# Side-chain swaps in a minibinder against a putative acetyltransferase

An arginine on the target's last helix stands out at this site: it offers a positive charge, hydrogen-bond donors and a long stem to lean against. The target is a putative acetyltransferase from Alphaproteobacteria, and the binder is a helical protein of 89 residues. All structures and effects on binding described here were computed, not measured at the bench.

Target sequence: MTQPPTIEAPRLILRAFRAEDVDTFCAQMADDAFATFITREGRGLSHGESWQRFCSLAGHWVARGFGNFAVEEKASGAFIGHVGPLEPPGWPAFEIGWGIFPSYQGKGYASEAAAAAFRWAHDALGRTETLHMIDDSNAASQKVARALGAEPGEMWTPFWPDAKPVRKWRTTWEAFTASPAFARLTT

Starting binder: MIEEIREILERMKESARRGGSDAERESITYEFEDYVLALRNLSKKMEPEELKEAREDLEEMLKEVEGTDWNEMKEALRKAIETIDELSQ

This is the structural model for those sequences.
């Protein structure tokens, strides 16, 4: 699979990244509050750093045959974040992660997008389980994980220098299909 | 699942008491609807005693919000009660 598929959710479209997304992505990644939990650096990124991160997310599809999607809000057509599979070298297992831009948070978009991504991963890739690496201080992302039916597991310390330990949350397909996030997708 | 639904309802009450924004209310409502929908799906596998307890809890919540203008939340509760009643005959 050389092109990311397009996936519909009730309020969202999960799609391939586009050149038009770059400026918005880089502007959002410069925000310390947004970038703290989704970057190795734990801080806002420079434009060059953000540009390389964008290319890394898009390039994951070439390296693995799966990756993150750009998240588009149907109502406005806006690029509002990214969601999807991630498993670079050194990862403990297949992960689904999310980053919804701050002005679009609090609407249930992260859980809706993550649910659509996991259903796709199950149906297209045969995945019956996924991890979510979440900092214990990141209550918002823990709430998303719970809505997917995830449970907290063991700590994992990433391989890069000075990495902070994060908790491995785990969602099974069985738990997911009983979850609020799945219920919304199927109704 | 009932406990999660109750917690969300209490967050809505607190938001209303504090004068929370329309966006906050919308977010809480969406979350509430999702959890109630999940309960409806789980109810199809519940034993009769579990159905009875769930119905009582949902009806109590519906009474608590009856006088509010939280129409989507009230409708979600009504549909869940209706589903349980159909399962119970």
């Amino acid at each position: 699979m050389t092109q990311p598929p397009t996936i519909e959710a009730p309020r969202l479209i999960l799609r391939a990244f586009r050149a038009e997304d770059v400026d918005t992505f880089c502007a959002q990644m410069a925000d310390d509050a947004f970038a703290t939990f989704i970057t190795r650096e734990g801080r806002g990124l420079s434009h060059g750093e953000s540009w390389q991160r964008f290319c890394s997310l898009a390039g994951h599809w070439v390296a693995r045959g799966f990756g993150n999607f750009a998240v588009e809000e149907k109502a406005s057509g806006a690029f509002i974040g990214h969601v999807g599979p991630l498993e670079p070298p050194g990862w403990p297992a297949f992960e689904i992660g999310w980053g919804i831009f701050p002005s679009y948070q609090g609407k249930g978009y992260a859980s809706e997008a993550a649910a659509a991504a996991f259903r796709w991963a199950h149906d297209a890739l045969g995945r019956t389980e996924t991890l979510h690496m979440i900092d214990d201080s990141n209550a918002a992302s823990q709430k998303v994980a719970r809505a997917l039916g995830a449970e907290p597991g063991e700590m994992w310390t990433p391989f890069w220098p000075d990495a902070k330990p994060v908790r491995k949350w785990r969602t099974t397909w069985e738990a997911f299909t009983a979850s609020p996030a799945f219920a919304r997708l199927t109704t | 699942m009932i406990e999660e639904i109750r917690e969300i309802l209490e967050r809505m009450k607190e938001s209303a008491r504090r004068g929370g924004s329309d966006a906050e209310r919308e977010s809480i409502t969406y979350e509430f609807e999702d959890y109630v929908l999940a309960l409806r799906n789980l109810s199809k596998k519940m034993e009769p005693e579990e159905l009875k307890e769930a119905r009582e809890d949902l009806e109590e919540m519906l009474k608590e919000v009856e006088g509010t203008d939280w129409n989507e939340m009230k409708e979600a509760l009504r549909k869940a009660i209706e589903t349980i009643d159909e399962l119970s005959q």

The starting model docked mainly through binder helix 2, which lay across target Gly106, Lys143, Pro180 and that arginine, Arg184. Each round made one swap in the template, meaning the best design up to that point, and was judged against it.

## Round 1: p.Thr83Ile

Binder Thr83 sat in helix 4, with no lasting contact with the target. With isoleucine there, predicted binding was weaker, and the variant could not be docked with confidence. The contacts do not explain this loss.

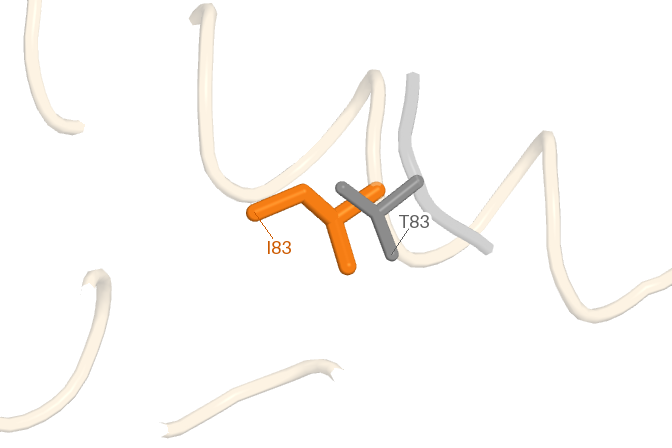
The p.Thr83Ile variant laid onto the earlier pose, with the old side chain gray and the new one orange; target residues, blue in other close-ups, are too distant to draw. Only one of the repeated predictions is pictured each time, with dashes for its possible hydrogen bonds; the text follows the consensus of the predictions, so the two can differ.

## Round 2: p.Tyr30Asp

Binder Tyr30, in helix 2, hydrogen-bonded to target Arg11, Glu112 and Arg184 and rested against both arginines. The aspartate variant was a poorer predicted binder. No reliable pose emerged. A negative charge might suit arginines, but aspartate probably lacked the reach and broad surface of the ring.

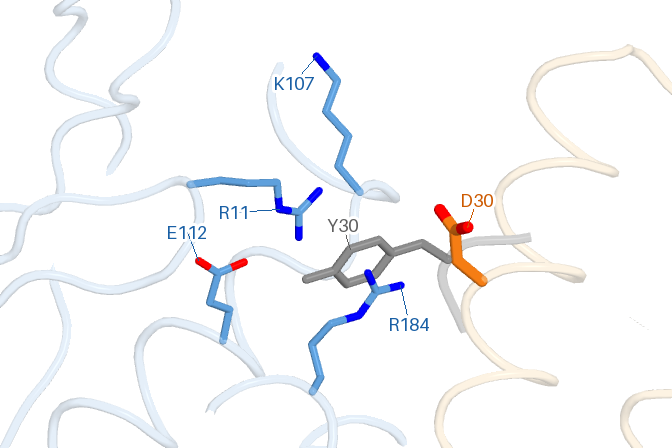
The p.Tyr30Asp swap with target Arg11, Lys107, Glu112 and Arg184.

## Round 3: p.Arg11Glu

The binder's own Arg11, in helix 1, held a positive charge close to target Lys143. Glutamate made predicted binding much stronger, and this variant became the template. Glu11 formed a salt bridge with Lys143, while binder Tyr30 gained contact with target Lys107. Turning repulsion into attraction was the likely reason for the gain.

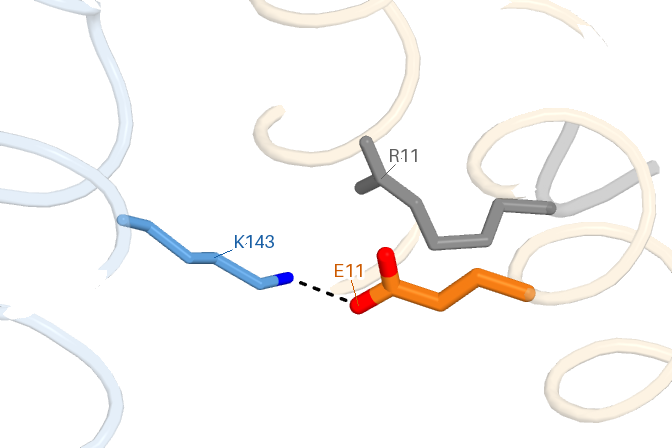
The binder's p.Arg11Glu swap beside target Lys143.

## Round 4: p.Tyr35Leu

Binder Tyr35, in helix 2, lay against target Pro180. Leucine was predicted to be strongly deleterious, and the binder's placement became uncertain. Aromatic rings often stack well on proline, and a branched aliphatic side chain may have been a poor substitute for that flat face.

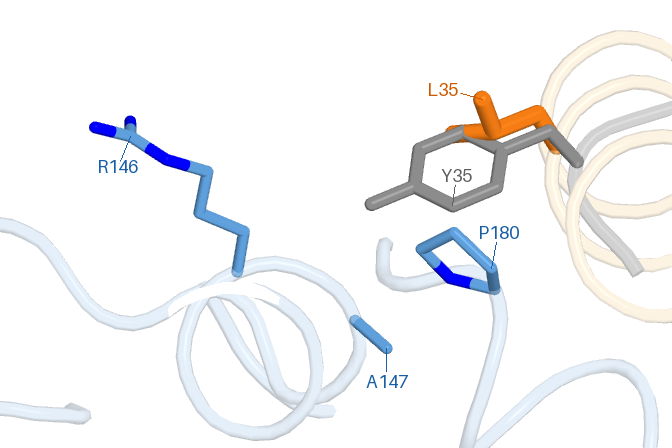
The p.Tyr35Leu swap with target Arg146, Ala147 and Pro180.

## Round 5: p.Met1Phe

Met1, in the loop at the binder's N terminus, also touched target Pro180 in the template. Predicted binding was greatly reduced with phenylalanine. There was no trustworthy pose to inspect, but a rigid ring may not have fitted where flexible methionine could.

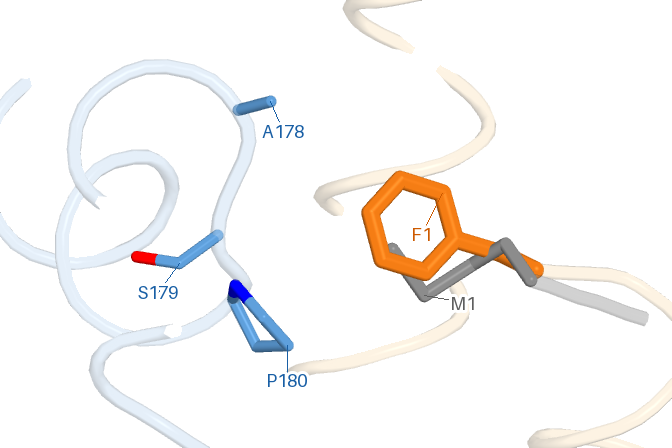
The p.Met1Phe swap near target Ala178, Ser179 and Pro180.

## Round 6: p.Leu37Met

Binder Leu37, in helix 2, nestled against target Ala183 and Thr187. The methionine variant was inferior by the score. Met37 kept the contact with Ala183 but lost Thr187, suggesting that leucine's forked tip covered these small residues better than an unbranched chain did.

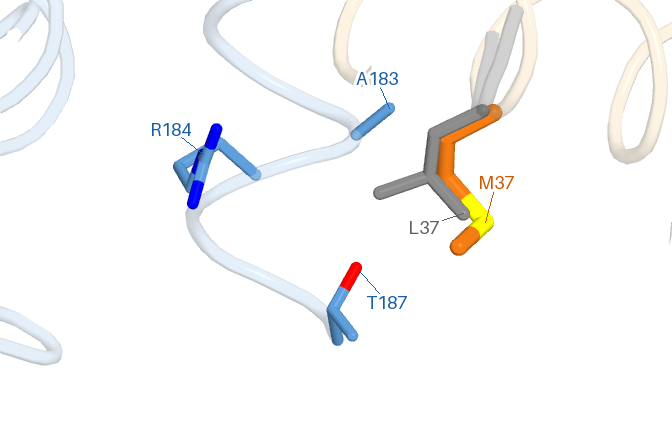
The p.Leu37Met swap with target Ala183, Arg184 and Thr187.

## Round 7: p.Ser27Asn

Binder Ser27, in helix 2, sat against Gly106 in a target loop. Asparagine gave weaker predicted binding. It only grazed target Gly106, Lys107 and Gly108, and binder Tyr30 lost its contact with Lys107. The larger side chain probably kept the helix from settling as close to the loop.

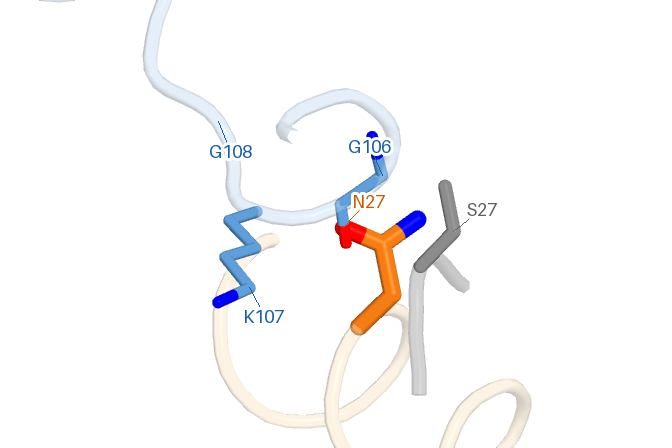
The p.Ser27Asn swap beside target Gly106, Lys107 and Gly108.

## Round 8: p.Tyr35Trp

Tryptophan replaced binder Tyr35, the helix 2 ring resting on target Pro180. Predicted binding was reduced. Trp35 nevertheless kept Pro180 and reached target Arg146, and binder Glu31 gained packing against target Lys143, so the contacts alone do not explain the result. The loss was milder than with leucine, which fits a preference for an aromatic ring of about tyrosine's size.

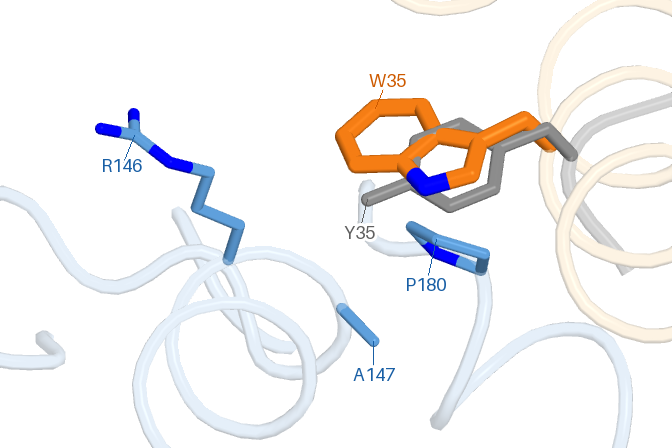
The p.Tyr35Trp swap with target Arg146, Ala147 and Pro180.

## Round 9: p.Asn41Val

Binder Asn41, in helix 2, only brushed target Ala183 and Thr186. Valine produced a far poorer predicted binder, for which no dependable docking was found. Such faint contacts cannot account for so large a loss, though this position may favor a polar side chain.

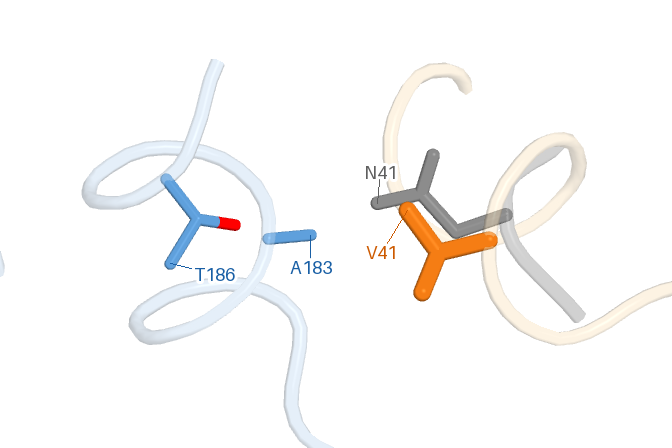
The p.Asn41Val swap near target Ala183 and Thr186.

## Round 10: p.Glu11Leu

Binder Glu11 linked helix 1 to target Lys143 through a salt bridge. The swap to leucine was predicted to be deleterious. Leu11 made no persistent contact with the target. Together with round 3, this suggested that glutamate contributed an attraction of its own, beyond removing arginine's repulsion.

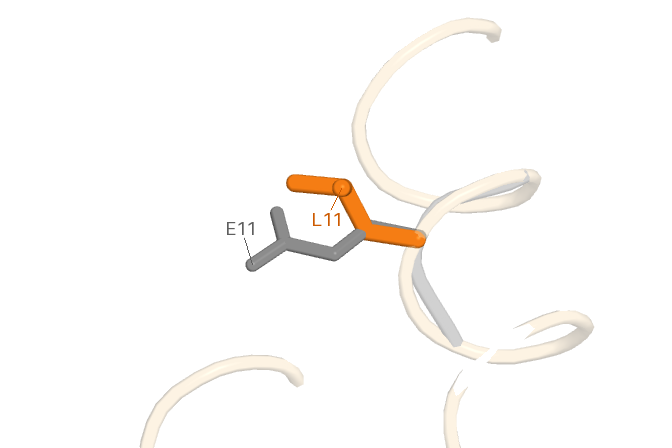
The p.Glu11Leu swap, with the old binder laid onto the new pose and no target residue near enough to draw.

## Round 11: p.Asp34Tyr

Binder Asp34, midway along helix 2, pressed against target Arg184 and formed a salt bridge with it. With tyrosine, predicted binding was much weaker. The complex could not be modelled with confidence, plausibly because the bulky ring had no room in the middle of the interface.

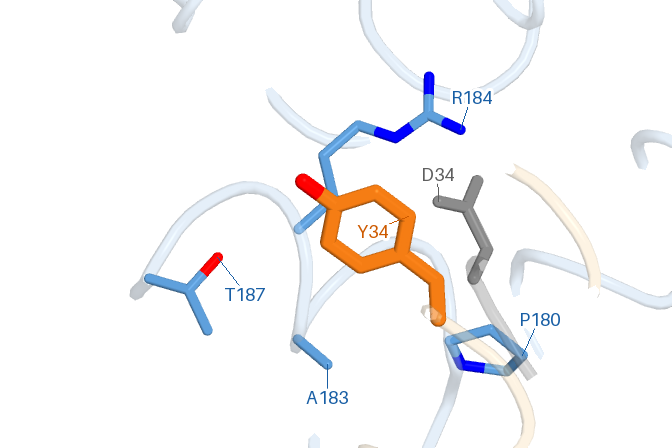
The p.Asp34Tyr swap with target Pro180, Ala183, Arg184 and Thr187.

## Round 12: p.Asp34Ser

Serine replaced the same binder Asp34, the salt-bridge partner of target Arg184. Predicted binding was greatly improved, and this variant, which also carried Glu11, became the template.

Ser34 hydrogen-bonded to Arg184 and fitted against both it and target Pro180. The backbone of binder Tyr30 gained a hydrogen bond to Arg184, and binder Leu42 reached target Ala178. The smaller side chain probably let the helix seat more closely, while binder Glu33 still supplied a counter-charge for the arginine.

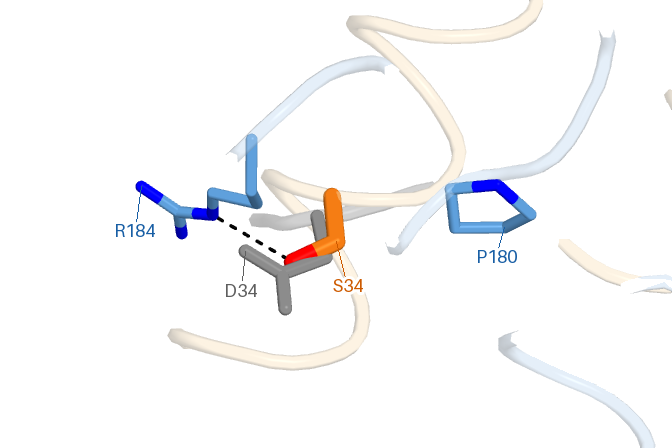
The p.Asp34Ser swap with target Pro180 and Arg184.

## Round 13: p.Ser27Tyr

In the new template, binder Ser27 touched target Gly106 and hydrogen-bonded to its backbone. The tyrosine variant was far inferior by the score. Tyr27 lay against target Gly106 and Lys107 without that hydrogen bond, and binder Met1 came away from target Pro180. As with asparagine, extra bulk seemed ill suited to a spot so near the target's backbone.

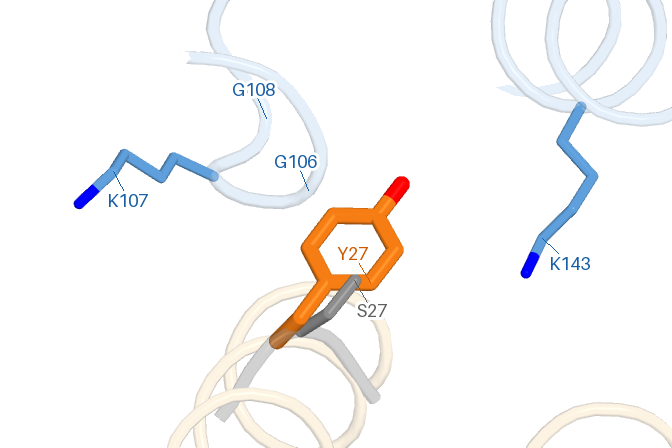
The p.Ser27Tyr swap with target Gly106, Lys107, Gly108 and Lys143.

## Round 14: p.Tyr30Gln

Binder Tyr30 now contacted target Arg11, Gly108 and Arg184, with hydrogen bonds from its side chain to Arg11 and from its backbone to Arg184. Glutamine sharply reduced predicted binding.

Gln30 retained only the contacts with Arg184. Binder Ser27 lost its packing against target Gly106, while binder Glu33 lost its salt bridge to Arg184 and Ser34 its packing there. The ring apparently spanned separate parts of the target and helped hold its neighbors in place.

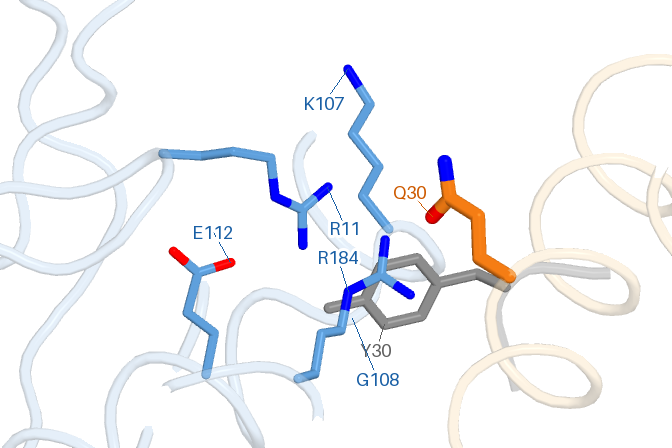
The p.Tyr30Gln swap with target Arg11, Lys107, Gly108, Glu112 and Arg184.

## Round 15: p.Leu42Phe

Binder Leu42, toward the end of helix 2, leaned on target Ala178. Phenylalanine was predicted to be highly deleterious. Phe42 found no stable partner on the target, and binder Met1 and Leu37 lost their contacts with target Pro180 and Ala183, respectively. The larger ring may have displaced this end of the interface.

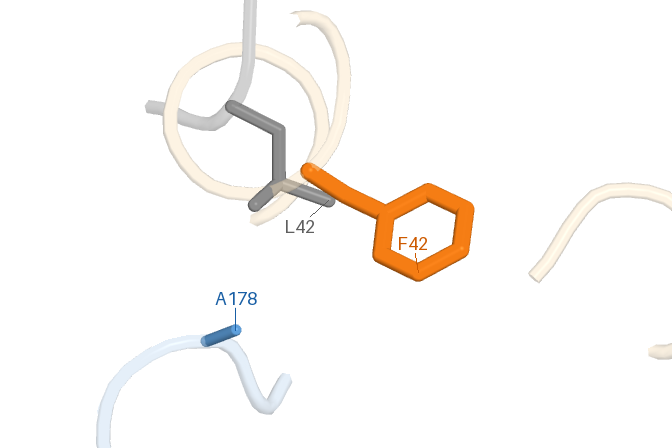
The p.Leu42Phe swap beside target Ala178.

## Round 16: p.Tyr30Glu

Glutamate took the place of binder Tyr30, which bridged target Arg11, Gly108 and Arg184. The result was a much poorer predicted binder, with no convincing bound arrangement. Aspartate, glutamine and glutamate had each fallen short, so neither charge nor polarity appeared to make up for the ring.

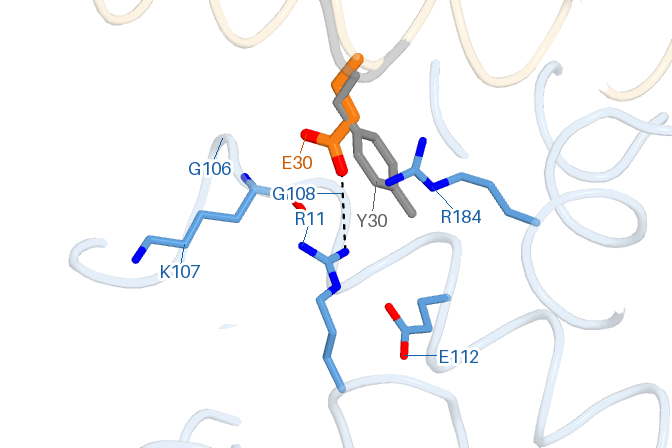
The p.Tyr30Glu swap with target Arg11, Gly106, Lys107, Gly108, Glu112 and Arg184.

## Round 17: p.Glu31Lys

Binder Glu31, in helix 2, formed a salt bridge with target Lys143. Predicted binding was far weaker with lysine. Lys31 put a positive charge beside Lys143, and binder Glu11 lost its bridge to that residue too. Binder Met1 and Ser27 also lost their packing against target Pro180 and Gly106. Charge repulsion probably shifted the binder, echoing the lesson of round 3.

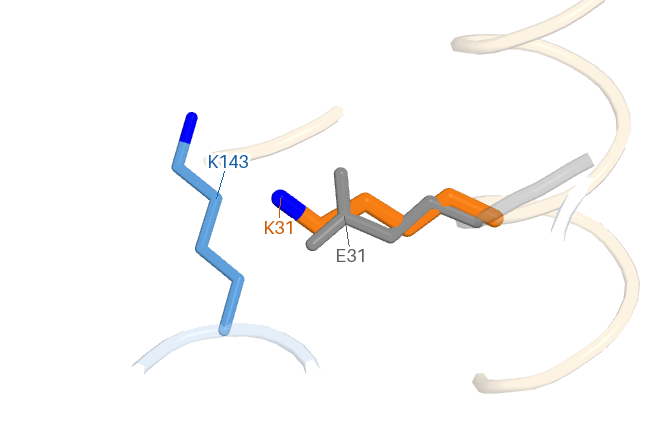
The p.Glu31Lys swap beside target Lys143.

## Round 18: p.Asn41Met

In this template, binder Asn41 made only glancing contact with target Ala183. Methionine left predicted binding greatly reduced and the pose in doubt. Again the contacts offer no explanation. Since methionine suits helices well, the loss of asparagine's polar amide is a likelier cause shared with valine than poor helix formation.

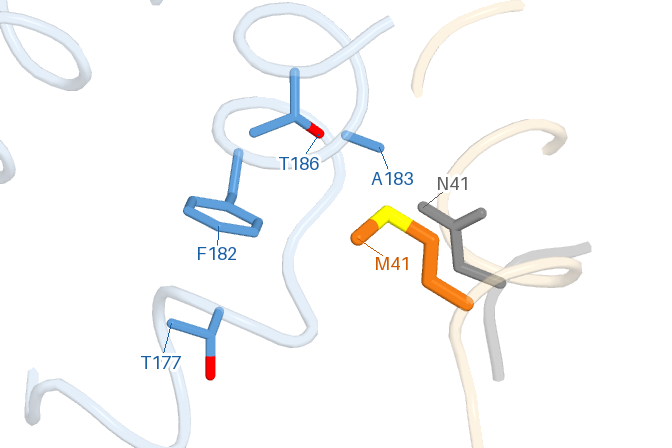
The p.Asn41Met swap with target Thr177, Phe182, Ala183 and Thr186.

## The best design and what the target favors

The best design came from round 12 and carried p.Arg11Glu and p.Asp34Ser. It was a far better predicted binder than the start, with a confidently modelled interface.

Final binder: MIEEIREILEEMKESARRGGSDAERESITYEFESYVLALRNLSKKMEPEELKEAREDLEEMLKEVEGTDWNEMKEALRKAIETIDELSQ

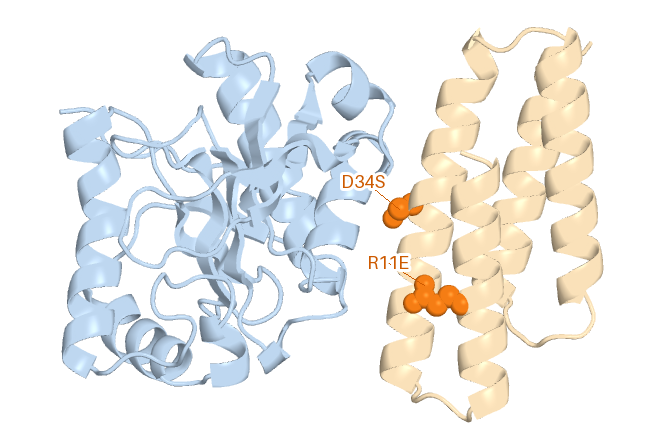
The whole final complex, with the target pale blue, the binder pale orange and the side chains that differ from the start as orange spheres.

The predictions favor a binder whose helix 2 gathers around target Arg184. That means tyrosine at binder position 30, reaching across to target Arg11, and a small hydrogen-bonding serine at 34. Binder Glu33 added a salt bridge to Arg184, though it was never varied. The models also prefer serine at binder position 27, against target Gly106, and glutamates at binder positions 11 and 31 to pair with target Lys143.

Around target Pro180, they favor binder Tyr35 and flexible Met1, alongside the untested Ala38. Leucines at binder positions 37 and 42 suit target Ala183 and Ala178, and asparagine is preferred at 41 for unclear reasons.

The predictions argue against positive charge near target Lys143, added bulk at binder positions 27, 34 and 42, hydrophobic replacements at 41, and removing the ring at 30 or 35.